The target was the proteinase inhibitor I42 chagasin domain-containing protein from Chitinophaga.

Target sequence: MEVEVKEIKVGTSLPIILPGLGTAGFQWFFKADTEDFIDIKPYHYTVDSMLQQAGNSNDDVFLITGKAPGLTNVTFEQRRVWEKDGVAINTKNLAITVV

Starting antibody Fv, with heavy chain (HC) and light chain (LC) each numbered sequentially: VH: EVQLVESGGGLVQPGGSLRLSCAASGFTFSDYQMNWVRQAPGKGLEWVGEILTKAKNYTTHYAESVKGRFTISRDDSKNSLYLQMNSLKTEDTAVYYCARAFNVPKKKKKKEERENPWGQGTTVTVSS VL: DIVMTQTPLSLSVTPGQPASISCKSSQSLQIFENINALNWVLQKPGQSPQRLIYEASKRDSGVPDRFSGSGSGTDFTLKISRVEAEDVGVYYCMQNILPITFGQGTKLEIK

In silico complex, binder last:
Amino acid sequence: MEVEVKEIKVGTSLPIILPGLGTAGFQWFFKADTEDFIDIKPYHYTVDSMLQQAGNSNDDVFLITGKAPGLTNVTFEQRRVWEKDGVAINTKNLAITVV
Amino acid sequence: EVQLVESGGGLVQPGGSLRLSCAASGFTFSDYQMNWVRQAPGKGLEWVGEILTKAKNYTTHYAESVKGRFTISRDDSKNSLYLQMNSLKTEDTAVYYCARAFNVPKKKKKKEERENPWGQGTTVTVSS
Amino acid sequence: DIVMTQTPLSLSVTPGQPASISCKSSQSLQIFENINALNWVLQKPGQSPQRLIYEASKRDSGVPDRFSGSGSGTDFTLKISRVEAEDVGVYYCMQNILPITFGQGTKLEIK
Repeated sequence: MEVEVKEIKVGTSLPIILPGLGTAGFQWFFKADTEDFIDIKPYHYTVDSMLQQAGNSNDDVFLITGKAPGLTNVTFEQRRVWEKDGVAINTKNLAITVV
Repeated sequence: EVQLVESGGGLVQPGGSLRLSCAASGFTFSDYQMNWVRQAPGKGLEWVGEILTKAKNYTTHYAESVKGRFTISRDDSKNSLYLQMNSLKTEDTAVYYCARAFNVPKKKKKKEERENPWGQGTTVTVSS
Repeated sequence: DIVMTQTPLSLSVTPGQPASISCKSSQSLQIFENINALNWVLQKPGQSPQRLIYEASKRDSGVPDRFSGSGSGTDFTLKISRVEAEDVGVYYCMQNILPITFGQGTKLEIK
């Protein structure tokens, strides 16, 4: 399991691009250890520079915005919507330091 | 030619319900996420909510002012977008517009790309 | 919610002269390096709104090049290099990070 380490400044955003499988009933869920230092919101618009990284307009994008200095972990899991204890088919783990 | 045509507006009492429709033509409706935006008389624009594509599980998002009372749906086979409005309040009085999402399309050669059409609007009046 | 603040709220301009509208956001709209989730929308009298600018500085199809957008982060500007009679209406800045919010609008008139 790989954890990506990221640093963002207060008031700036970091895009997280994840592969989409919505037509198969999969959805990305996220959980942060705390909401004190970051805000996470979906972003539904494709931009040209994101295409260079992801290459696909079906990808899900989340924006992580720094609210206050601190450290938190964020986990993204791709699971079927109807499975309460389902096993994620994809996982993304982040360690975020806001400065 | 890309067109969006709203209908279903009218006069309704507080606590009542209305269903608005938006008929789309001239583009591949199922490829686009859609929005409802409203404008109270003499006021500015207010986003009401959005509905995403099938690839995004038709996920919806709403402004806090309408959450729990309004429901957005779509029927891709009929090229139609809907807004179900329940528990209407006088502050919901507005012209309601449907609009194609503010996407920057990935595919560069489509003739319909980079247009952001809005419909002509349909008026909802909530009054005793 | 991200609050969008426009100044001025009203503008009176002689035809042929430039106009400038400022929009400030309560949070940075920079979503990627040099990409900002800021749009400009014009509503002409008696008409539906129409988008002019997306990603802070990119003109929508069919928008004359006298319209230009600039800025990043929290500070954005729409400029009209030479105002024409057809430019009258209300200009809104709008951010499209969820939830979508608009500025109060700037009414442009010809004097």

All structures and outcomes here were predicted rather than measured, and real binding may differ.

Round 1 combined HC L52Q, HC N57Y, LC E55F and LC L98Q, and was predicted to destabilize the complex severely. Originally, HC L52 lay against target H44 and LC E55 against target V47, while HC N57 hydrogen-bonded to the target F26 backbone and the LC L98 backbone to target K41. The variant could not be placed reliably, so the cause remained unresolved. The starting antibody stayed the working design.

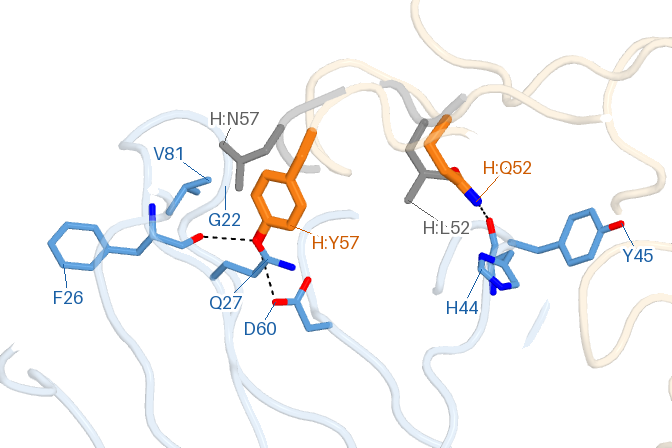
HC N57Y and L52Q near target G22, F26 and H44, with old side chains gray, new ones orange and target residues blue. Each close-up shows one of several predicted models, with close polar atoms joined by dashes; the description keeps to bonds found in a majority of the models.

Round 2 made LC I35V, which was predicted to stabilize the complex. In CDR-L1, isoleucine had touched V47 and S49 of a target helix, whereas valine, one carbon smaller, kept only V47. The contacts alone did not explain the gain. The mutation was carried forward.

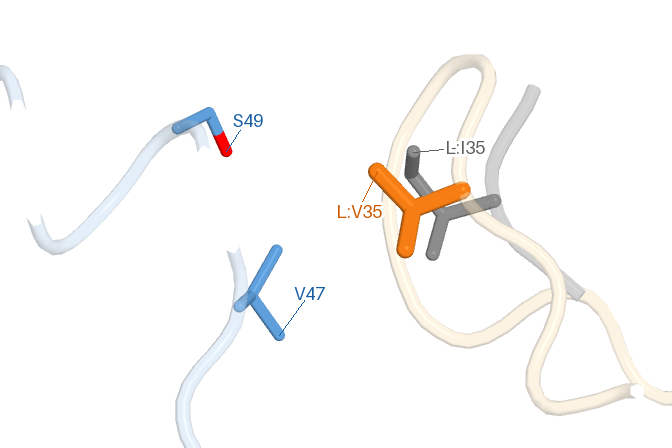
LC I35V beside target V47 and S49.

Round 3 introduced HC K56F, LC I31R and LC N96V. Strong destabilization was predicted, with no dependable pose, and the set was discarded. HC K56 had formed a salt bridge with target D60 and hydrogen bonds to the backbone of N58 and D59, chemistry that a phenyl ring lacks. LC I31 had rested on target Y43 and L63, a probably poor setting for arginine's charge, and LC N96 on target Y45. Any of the three could have contributed.

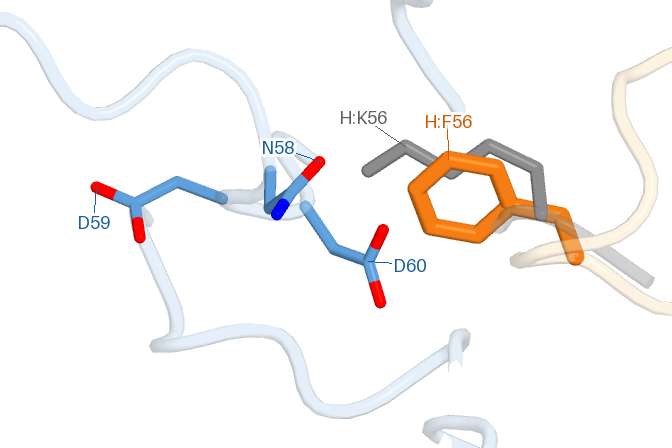
HC K56F laid onto the earlier pose, near target N58, D59 and D60.

In round 4, HC Q33L, HC A55Q, HC N103P and LC I31V were together predicted to stabilize the complex. HC 33 exchanged its hydrogen bond to target Y45 for nonpolar packing across H44 and Y45, while HC 55 and 103 remained marginal. LC V31 kept target Y43 and L63, and neighboring LC F32 gained target Y43 and V61, although LC L98 lost target H44. Better hydrophobic fit was a plausible explanation, and all four mutations entered the working design.

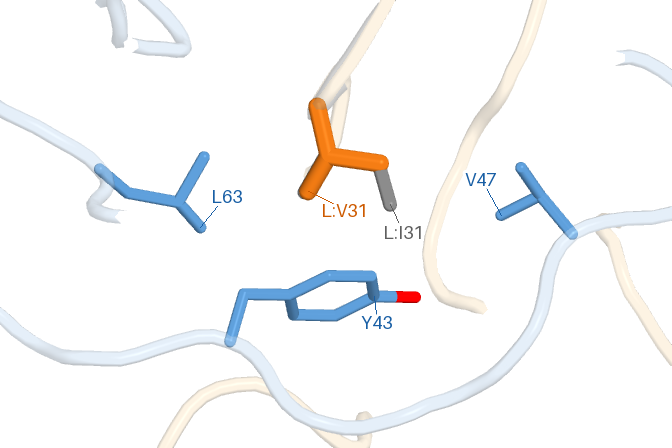
LC I31V among target Y43, V47 and L63.

Round 5 tested HC R114Y and left predicted stability essentially unchanged. This CDR-H3 arginine had made no persistent contact, whereas tyrosine reached target V47 and D48. The extra packing apparently added little, and arginine was retained.

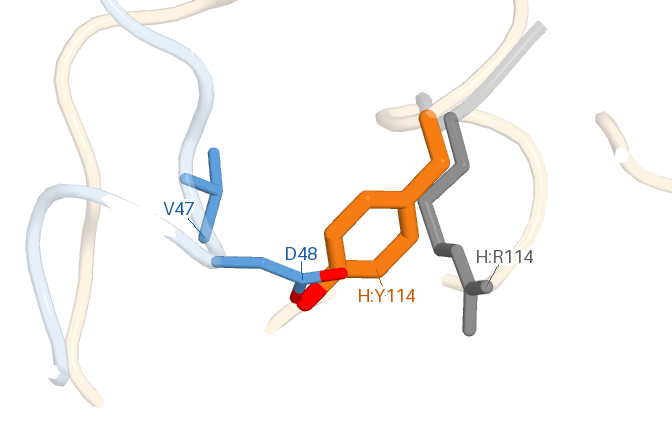
HC R114Y near target V47 and D48.

Round 6 brought HC K54V, LC Y54K and LC I100F, with a neutral predicted effect. HC 54 only grazed target A24 in either form. LC 54 lost its hydrogen bond and packing with target D48, and LC 100 left target Y45. New contacts, HC N57 with target V81 and LC L98 with target P42, may have compensated. None of the mutations was kept.

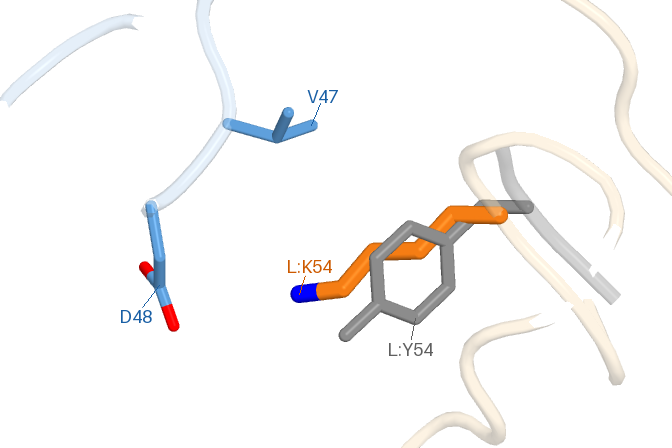
LC Y54K beside target V47 and D48.

For round 7, HC V104Y, LC V31I and LC L98Q were predicted to destabilize the complex greatly. HC Y104 spread over target T46, L51 and S57, LC I31 added target V47, and LC Q98 preserved the backbone bond to target K41. However, LC F32 lost target I17 and Y43, and HC N57 lost its bond to the target G25 backbone. These losses may have outweighed the new packing, and the set was dropped.

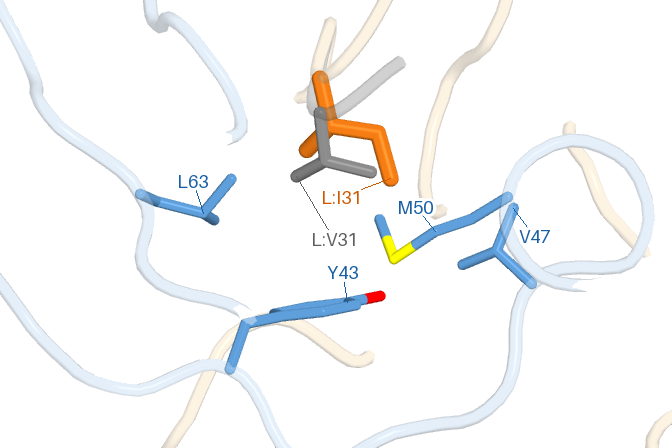
LC V31I with target Y43, V47, M50 and L63.

Round 8, the reversion HC P103N, was predicted neither to stabilize nor to destabilize the complex. Both residues merely brushed target T46. Proline stayed, but this isolated test suggested that the gain in round 4 came from among the other mutations.

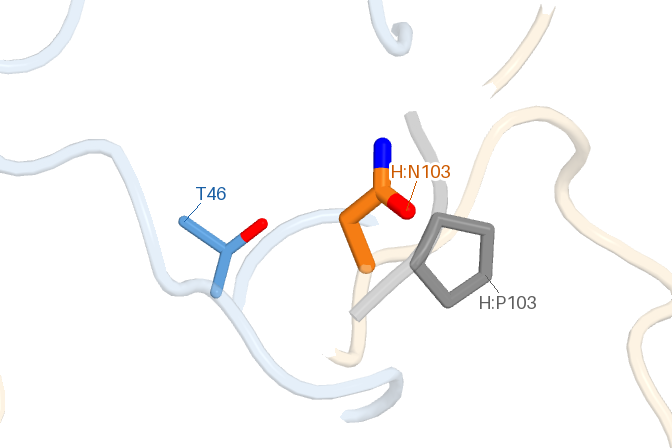
HC P103N next to target T46.

Round 9 joined HC L33D, LC V31I and LC F32L, giving a less stable predicted complex. Aspartate at HC 33 scarcely reached target H44 and Y45, where leucine had packed. LC L32 held target P15, I17 and V47 but gave up Y43 and V61, while LC 31 kept its partners. Reduced nonpolar coverage was a likely cause, and the working design stood.

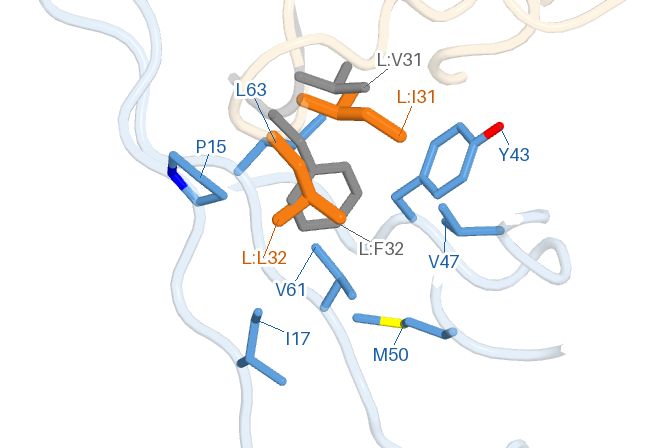
LC F32L and V31I near target P15, I17, Y43, V61 and L63.

In round 10, LC V35A made no appreciable difference to predicted stability. Alanine still touched target V47, suggesting that a small side chain sufficed beside the helix. Valine was retained.

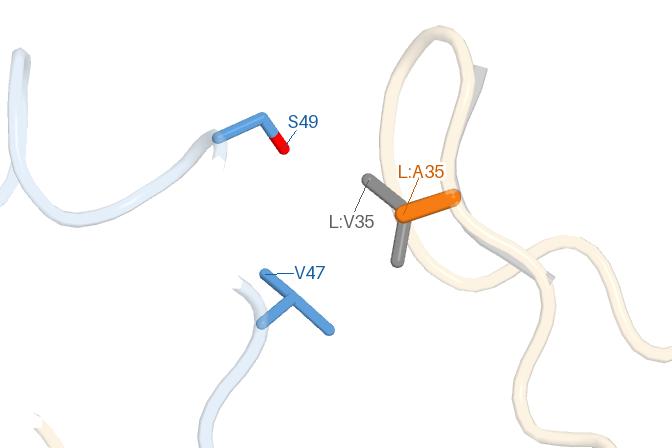
LC V35A beside target V47 and S49.

Round 11 combined HC A101L, HC R114E and LC N96S, and was predicted to stabilize the complex substantially. HC 101 and LC 96 both stopped packing against target Y45, the serine only skimmed target Y43, and HC E114 had no lasting target partner. Elsewhere, HC E50, K56 and H61 gained packing against target H44, N58 and P42, respectively, while some LC contacts with target Y43 and V61 disappeared. The benefit therefore seemed indirect, perhaps from resettling of the loops, and could not be assigned to one mutation. All three were adopted.

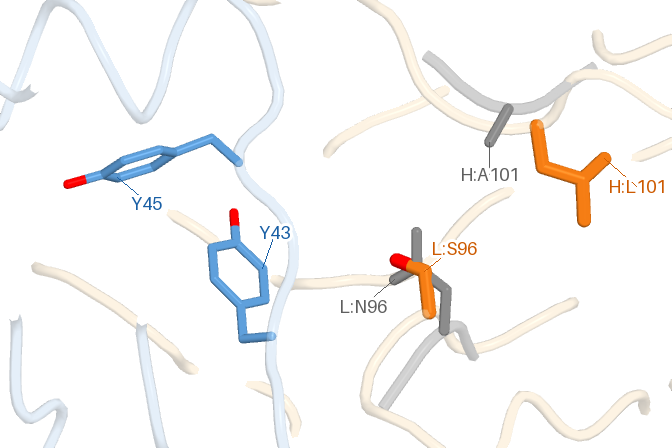
LC N96S and HC A101L near target Y43 and Y45.

Round 12 tried HC Q55S, HC N57S, LC V31D and LC E33K. The prediction was marked destabilization, without a trustworthy pose, so none was kept. HC Q55 had been peripheral, but HC N57 had bonded to the backbone of target G25 and F26, which shorter serine might not reach. Aspartate at LC 31 would put charge against target Y43 and L63. LC E33 had bonded to target Q52 through its own backbone, making the charge reversal harder to interpret.

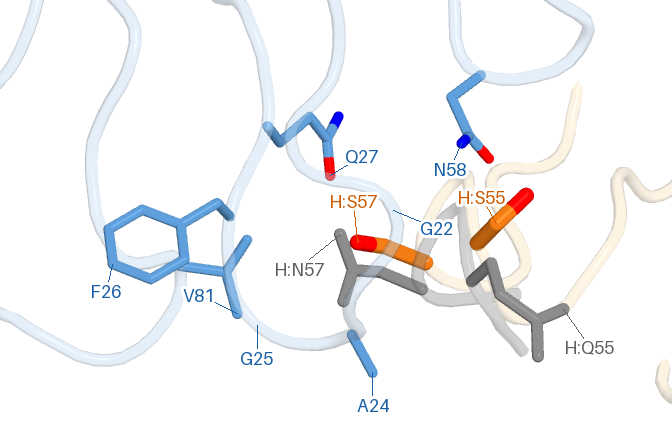
HC N57S and Q55S laid onto the earlier pose, near target G22, A24, G25 and F26.

In round 13, HC K56H alone was predicted to destabilize the complex sharply. Lysine had lain along target N58, bonded to the D59 backbone and paired with D60, whereas the variant found no convincing placement. Shorter and mostly uncharged, histidine probably could not reproduce these interactions. Lysine remained.

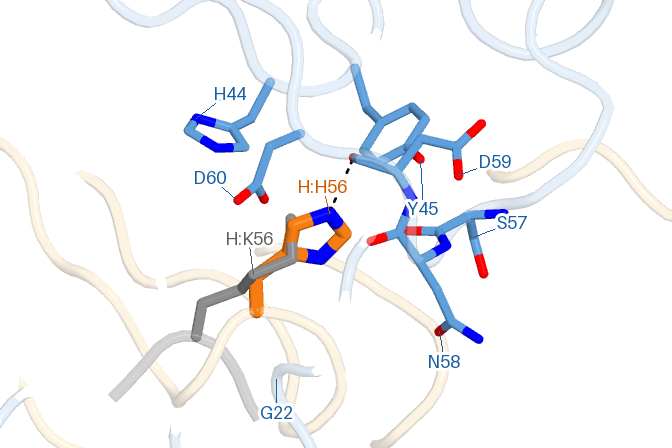
HC K56H with target residues including N58, D59 and D60.

Round 14 made HC L33F, HC T59L and LC F32Y, for a large predicted loss of stability. HC L33 had contacted target H44, HC T59 had hardly met target Q27, and LC F32 had nestled among target P15, I17, Y43, Y45, S49 and Q53. Added bulk or a buried hydroxyl may have been unfavorable, but the new pose was too uncertain to tell. The set was rejected.

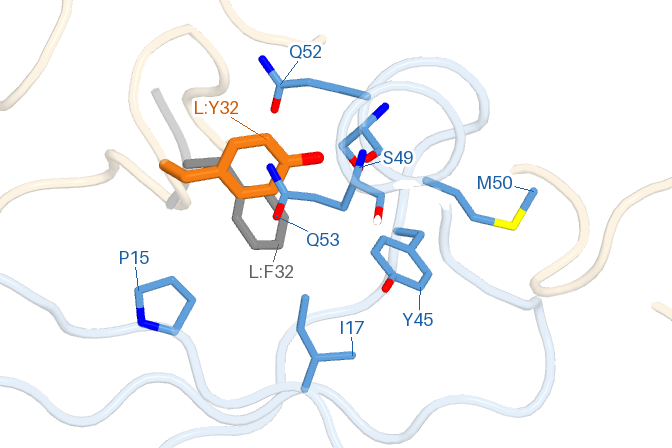
LC F32Y laid onto the earlier pose, among target P15, I17, Y45, S49 and Q53.

Round 15 introduced HC K56T, LC V31F, LC F32N and LC L98M, which were predicted to destabilize the complex heavily. The antibody took a different pose: HC T56 met target V87 and I89, LC F31 met target G22, G25 and Q27, and LC M98 met target W82. LC N32 only grazed target Q27. Removing both the lysine salt bridge and the LC F32 ring may have undone the original arrangement. The mutations were not retained.

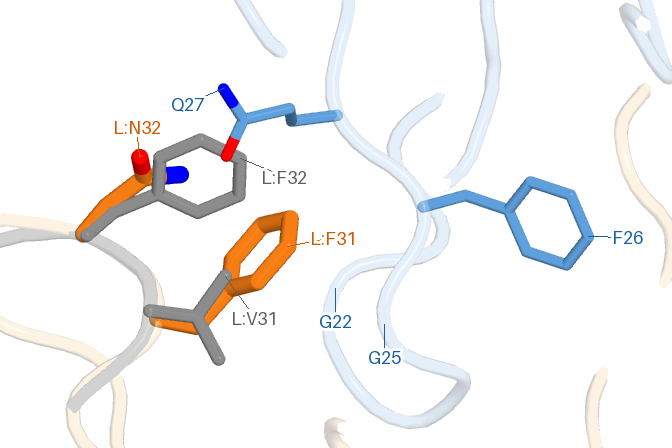
LC F32N and V31F near target G22, G25, F26 and Q27, with the old binder laid onto the new pose.

The best design was thus the working design from round 11, predicted to form a far more stable complex than the start. It carried HC Q33L, A55Q, A101L, N103P and R114E, with LC I31V, I35V and N96S.

Final sequence: VH: EVQLVESGGGLVQPGGSLRLSCAASGFTFSDYLMNWVRQAPGKGLEWVGEILTKQKNYTTHYAESVKGRFTISRDDSKNSLYLQMNSLKTEDTAVYYCARLFPVPKKKKKKEEEENPWGQGTTVTVSS VL: DIVMTQTPLSLSVTPGQPASISCKSSQSLQVFENVNALNWVLQKPGQSPQRLIYEASKRDSGVPDRFSGSGSGTDFTLKISRVEAEDVGVYYCMQSILPITFGQGTKLEIK

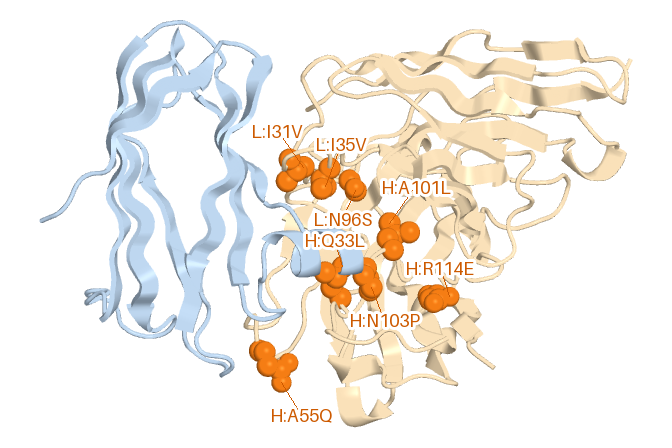
The final complex, with the target pale blue, the binder pale orange and side chains that differ from the start as orange spheres.

Against this target, the predictions favored polar anchors in CDR-H2 and nonpolar packing from CDR-L1. The clearest preference was lysine at HC 56, facing target D60. Evidence from combined mutations also supported asparagine at HC 57 for the target G25 and F26 backbone, leucine at HC 33 against target H44, valine at LC 31 against target Y43 and L63, and phenylalanine at LC 32 beside target P15 and I17. At LC 35, next to the target helix, valine or alanine suited better than isoleucine. The changes to avoid were replacing the HC 56 lysine and, less certainly, placing charge at LC 31 or HC 33 or altering the LC 32 ring. Added contact alone, as from tyrosine at HC 114, did not ensure greater predicted stability.